# Fitting a two-helix minibinder to a glycosyltransferase

The starting design is a 63-residue minibinder that lays two helices across a largely helical surface of its target, a glycosyltransferase from Alteromonadales. All structures and outcomes here are computed predictions that no experiment has checked.

Target sequence: MIFLTVGTQLPFDRLIQCVDELCKNNPDLEVFGQIGHCEYKPKYFKYNDTLSIQEFNKLFLSADYVISHAGMGSILTALSNNKPILMMPREAKFNEHRNDHQLGTAKNFSEKNGCYVFNNLQELEKHYNNLLETESVVSKVNKYAPELTLSNLKAIVNSN

Starting binder: SEELDRTFYRMMGEMSEAFDEKFYELVEERGMSLDDAIEILRPMYGRYLRAIIEELERIAAEQ

Backbone model:
């Protein structure tokens, strides 16, 4: 199962459409998406605009891979929870972000084990297929596990 | 609760923005290596996550 999150920033329809096409081309692939407020509505994967804290934590921790924007919060969260992350950088020219800082972020992480950058469906499909062919263990992500992780949030939210 | 969910998304959004800007500063403006920038950001990430957990605990205790 793959967890898709677009974060809490501006709409990111381009990412959502890209993942929808991936699911269309791979009917056995299970994706659940937190898609925020977007105009495009997925046809080939399950989603909600927002998730409860319990749902977000459960999906993130149970996912085999995370697909996200190239935000540092998403990247550090994935690394801290030993999750491979496929990321699309937000671009100002598409009104996805107020600047192009995510392009620089994506470039810096493109060579790091466990981080896979895509800008279109072809690149996303290439990374996805490569991950399927390996039991790819992102062992290097273990060295970035902070004292507090999203698993700590599980105890708080599940106690309600 | 609606307040708990709203606070979670607000604080995660603030974390995302702060970390995006700090990463850009460390790497693109100051020329820091990726690994060095991660080592600075990692403890900040832990502190911010702890702050989010503490706020959610406070709200949950009031419900």

On the binder's first helix, D5, F8 and Y9 sit around target residues L51 to F56, while F23 meets target M72, T105, N108 and F109. The second helix runs from target K112 and Y144, past L76, to L153 and I156. Each mutant is made from, and compared with, the best design so far, called the template. Mutations always refer to the binder.

## 1. R42N

Q: Is binding to the target preserved in the R42N mutant?

A: Yes, it is predicted to be essentially preserved. In the second helix, arginine only grazes target A145. Asparagine rests against target Y144 and hydrogen bonds to its backbone, but this brings no clear benefit, and the template stays.

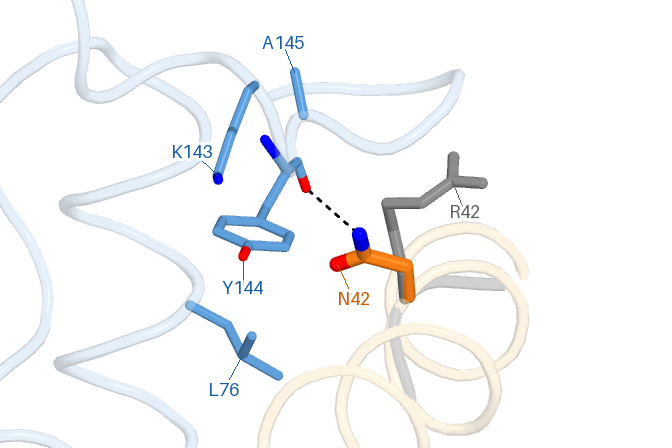
R42N, with the old side chain gray, the new one orange, and target L76, Y144 and A145 blue. In every panel, a dashed line is a polar contact in that particular model; the description keeps to bonds found in a majority of the models.

## 2. L41Y

Q: Which label fits L41Y: beneficial, detrimental or neutral?

A: Strongly detrimental, by prediction. Second-helix L41 brushes target M72 and L76, and tyrosine presses against both. Meanwhile, binder F23 loses target N108, and binder Y45 loses its hydrogen bond to target T77. The larger ring may crowd the interface, so leucine stays.

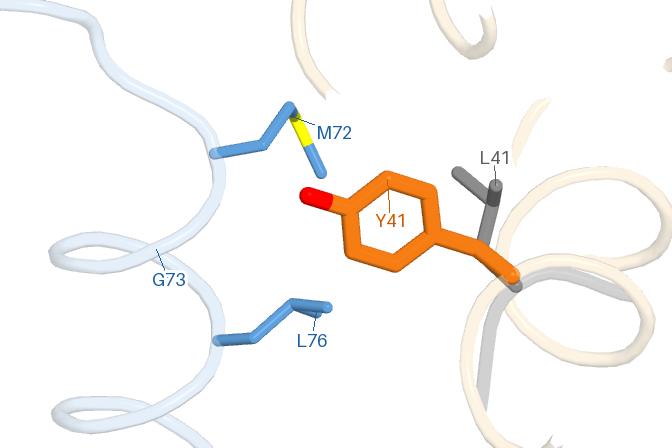
L41Y beside target M72, G73 and L76.

## 3. Y24H

Q: Does Y24H make the binder hold the target better?

A: No, predicted binding stays about the same. Tyrosine and histidine both lie against target H101 from the first helix, so one ring seems to stand in for the other. The template is unchanged.

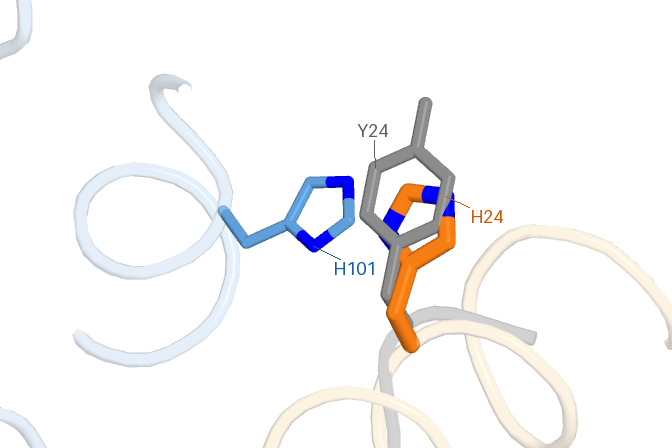
Y24H beside target H101.

## 4. D5W

Q: Would the D5W mutant bind less well than the template?

A: No, it is expected to bind about as well. Early in the first helix, D5 touches target S52 and hydrogen bonds to the backbone of target I53. Tryptophan trades these for target L51, while binder S16 and E17 gain target Q9. Gains may offset losses, and D5 remains.

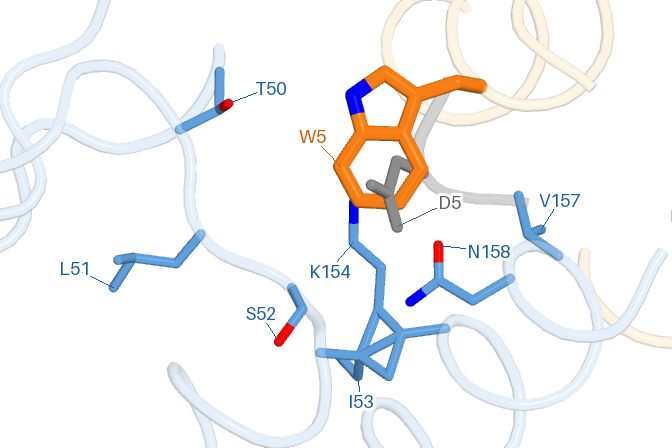
D5W with target L51, S52 and I53.

## 5. A60H

Q: How is binding affected by A60H?

A: Hardly at all, as modelled. Near the end of the second helix, alanine just reaches target N160, and histidine finds no lasting partner. The position looks peripheral, and the mutation is dropped.

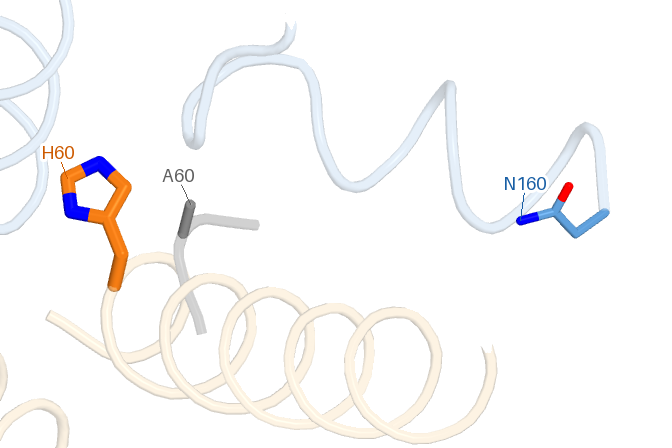
A60H near target N160.

## 6. R42F

Q: What verdict would you give R42F for binding the target?

A: Favourable; predicted binding goes up. Where arginine skims target A145, phenylalanine settles against target L76, L79 and Y144. These leucines and the tyrosine ring offer a hydrophobic patch, which probably suits a nonpolar side chain better than arginine or asparagine. R42F joins the template.

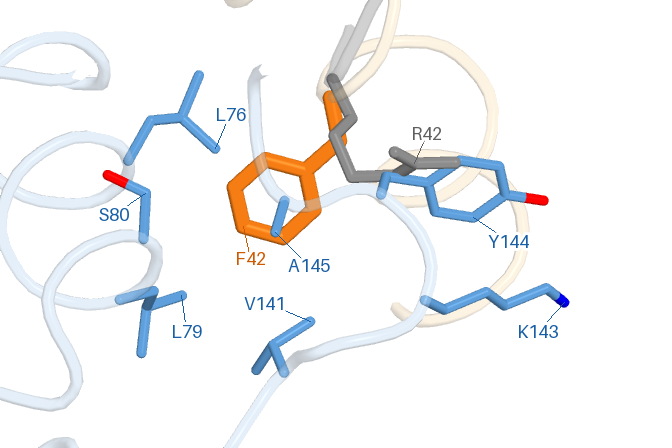
R42F among target L76, L79, Y144 and A145.

## 7. Y24R

Q: Is binding preserved in the Y24R mutant?

A: Preserved and improved, the prediction says. Arginine keeps tyrosine's contact with target H101 and adds a hydrogen bond to it, which histidine did not make either. Its long, flexible chain may place a donor where the rings cannot. Binder D20 also gains packing against target M72. Y24R is carried forward.

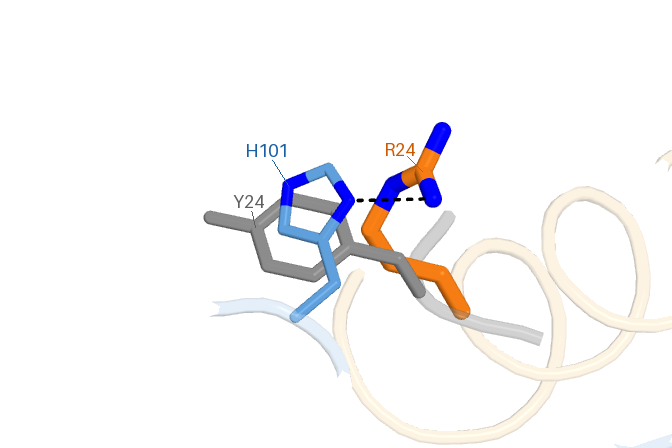
Y24R beside target H101.

## 8. K22H

Q: Is K22H beneficial, detrimental or neutral?

A: Neutral for computed binding. Neither lysine nor histidine holds a contact with the target from this first-helix position, so the template keeps K22.

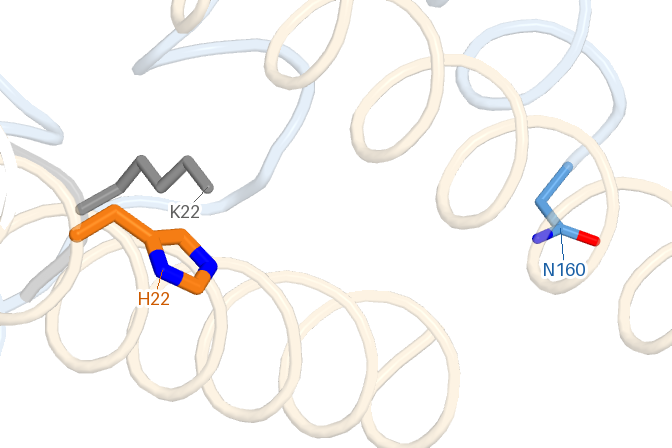
K22H with target N160.

## 9. E39Y

Q: Does E39Y make the design bind better?

A: No, modelled binding is about level. Both side chains lean on target Y144 from the second helix, and binder F42 picks up target P146. A ring apparently adds little to what glutamate supplies, so E39 stays.

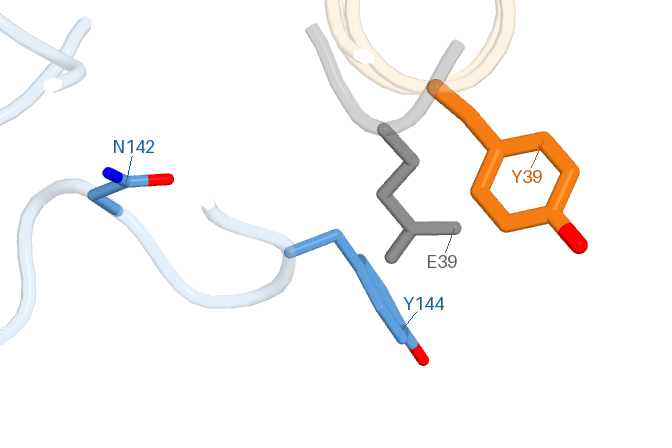
E39Y near target N142 and Y144.

## 10. G46K

Q: Would the G46K mutant bind less well than the template?

A: Yes, it is predicted to bind less well. Neither residue at this second-helix position steadily touches the target. Elsewhere, the losses include binder R50's contact with target L148. Lysine may shift the binder's seating indirectly, though the contacts leave the cause unclear. Glycine stays.

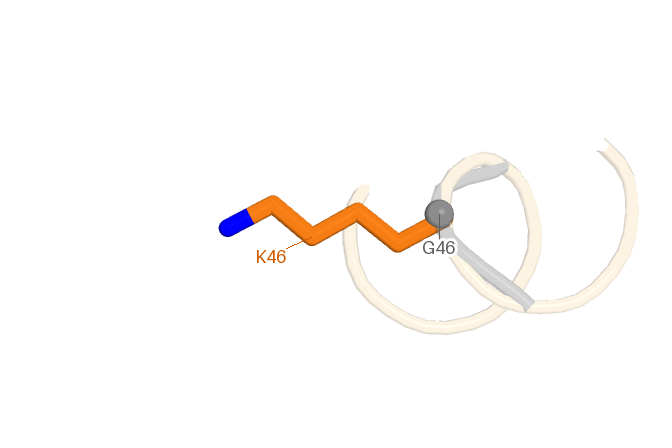
G46K, with the old binder laid onto the new pose and no target residue close enough to draw.

## 11. F23R

Q: How does F23R affect binding?

A: It doesn't much, by prediction. First-helix F23 lies against target M72, T105, N108 and F109. Arginine keeps M72 and T105, gives up F109, and hydrogen bonds to T105, N108 and the H101 backbone. This partly polar patch seems to accept either chemistry. The template retains F23.

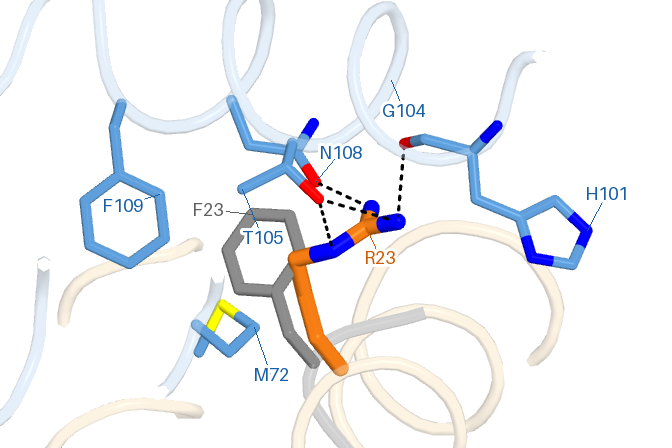
F23R among target M72, H101, T105, N108 and F109.

## 12. D5L

Q: What is your verdict on D5L?

A: Unfavourable; predicted binding falls sharply. Leucine still touches target S52 but cannot make aspartate's hydrogen bond to the target I53 backbone. Tryptophan also loses that bond, without penalty on an earlier template, so the loss is not the whole explanation. Perhaps leucine lacks tryptophan's compensating contacts. D5 is kept.

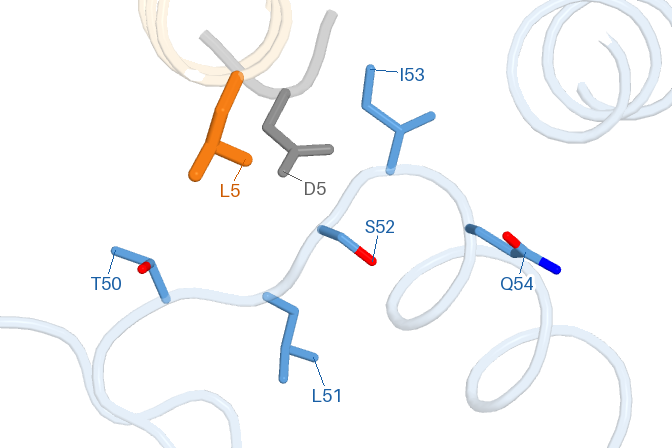
D5L with target L51, S52 and I53.

## 13. R47Y

Q: Is binding preserved with R47Y?

A: Yes, essentially, as computed. Neither side chain makes a lasting target contact from this spot on the second helix, and the template stays as it is.

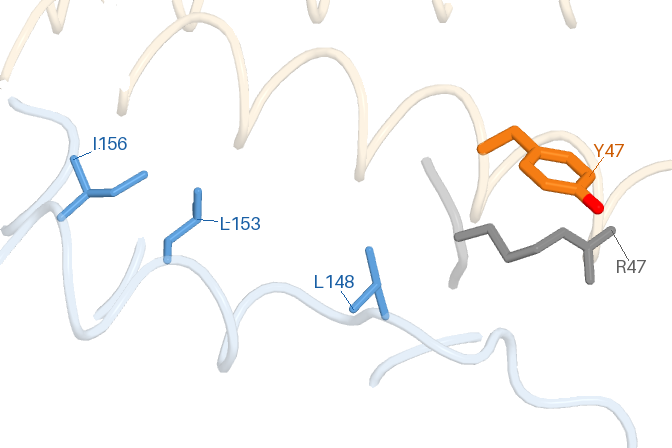
R47Y with target L148, L153 and I156.

## 14. F42M

Q: Would you label F42M beneficial, detrimental or neutral?

A: Neutral, in the prediction. Methionine covers target L76, L79 and Y144 as phenylalanine does, and reaches S80 too. This suggests that the patch needs hydrophobic bulk more than a ring. F42 remains.

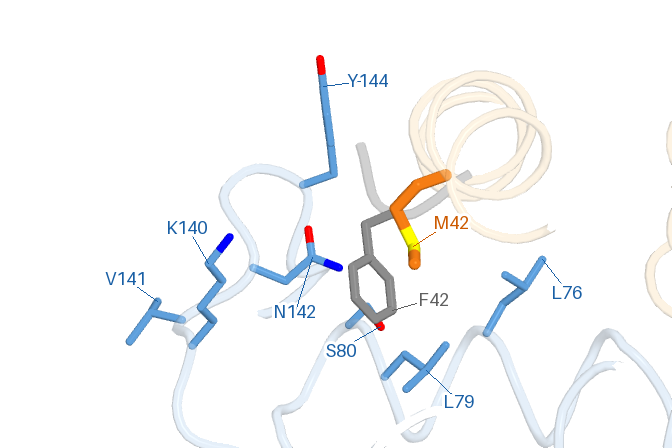
F42M among target L76, L79, S80 and Y144.

## 15. D20Q

Q: Does D20Q make the binder hold the target better?

A: No, it is predicted to bind worse. From the first helix, both residues touch target M72 and hydrogen bond to its backbone, and glutamine adds a bond to target T105. Binder Y45 loses packing against target T77, but the contacts do not clearly explain the decline. D20 stays.

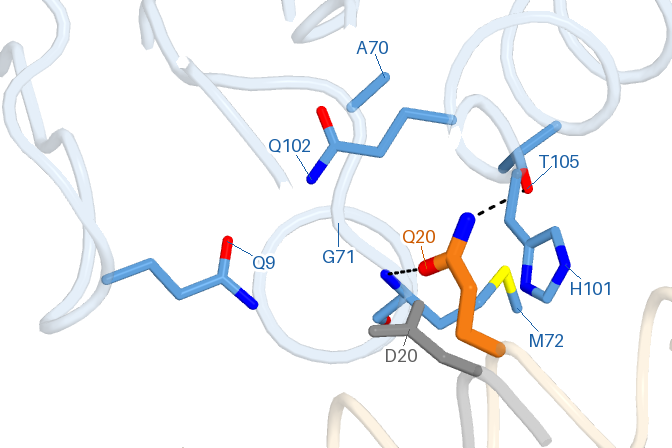
D20Q near target M72, H101 and T105.

## 16. D35W

Q: Would the D35W mutant bind less well than the template?

A: Yes, far less well, as modelled. Second-helix D35 only brushes target K112. Tryptophan reaches target N113, K140 and V141, but binder L34 and I38 both lose K112. Its bulk may displace that lysine, and a possible charge attraction is gone too. The mutation is discarded.

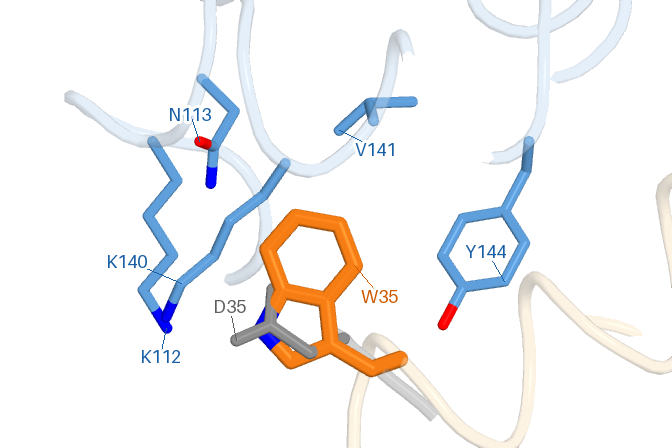
D35W among target K112, N113, K140 and V141.

## 17. F8M

Q: How is binding affected by F8M?

A: Negatively, by prediction. First-helix F8 nestles against target I53 and F56, whereas methionine keeps I53 but misses F56. Neighbouring binder Y9 also loses packing against target L51. The broad ring probably fills this hydrophobic site better, so F8 stays.

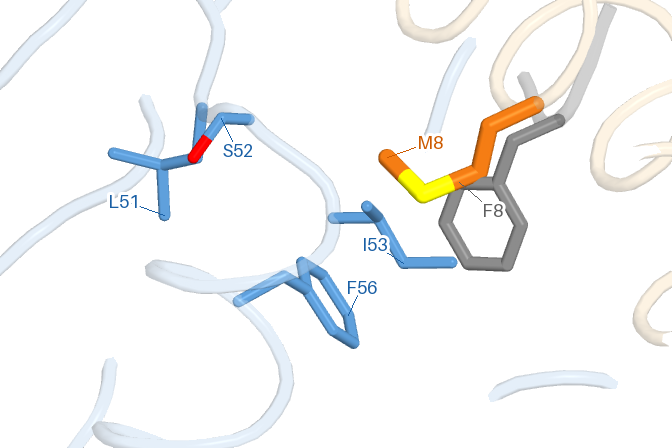
F8M beside target L51, I53 and F56.

## 18. F19L

Q: What verdict would you give F19L?

A: Favourable; computed binding goes up. Both residues meet target L76 from the first helix. With leucine, binder F42 gains target S80, though binder S16 loses a hydrogen bond to the target G73 backbone. The smaller side chain may let its neighbours settle, but the contacts offer little evidence. F19L is adopted.

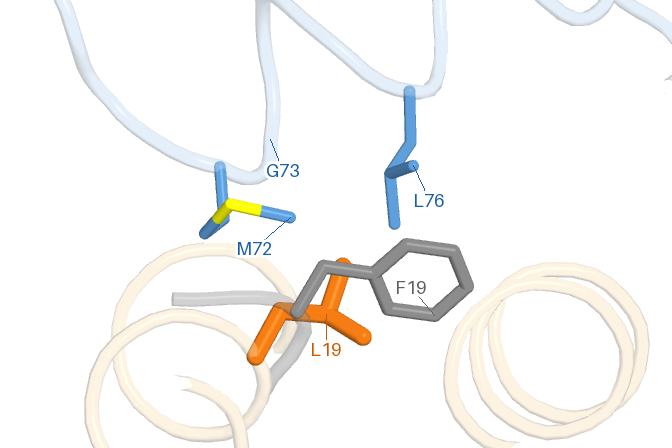
F19L near target M72, G73 and L76.

## The best design

The best design combines F19L, Y24R and R42F. It is predicted to bind far better than the start, and its interface is modelled with confidence.

Final binder: SEELDRTFYRMMGEMSEALDEKFRELVEERGMSLDDAIEILFPMYGRYLRAIIEELERIAAEQ

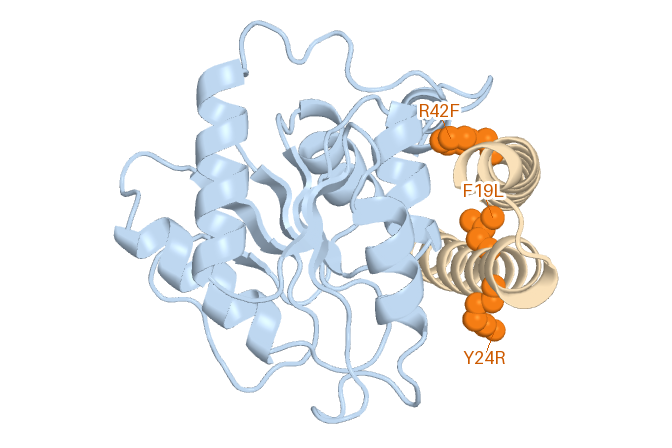
The final complex, with the target pale blue, the binder pale orange, and the side chains changed by F19L, Y24R and R42F as orange spheres.

## What this target wants

The predictions favour hydrophobic cover for two regions. Target L76, L79 and Y144 take phenylalanine or methionine at binder position 42, with Y45 alongside and leucine preferred to phenylalanine at 19. Target I53, F56, L153 and I156 are covered by binder F8, I53 and L56, with a ring preferred to methionine at 8.

Among polar contacts, they favour arginine at 24 for target H101 and aspartate over glutamine at 20 for the target M72 backbone. Position 5 takes aspartate or tryptophan, and position 23 takes phenylalanine or arginine.

They argue against leucine at 5, tryptophan at 35, tyrosine at 41 and lysine at 46, while the mutations tried at 22, 39, 47 and 60 make little difference. A side chain that gains contacts can still lower predicted binding, so check what its neighbours lose.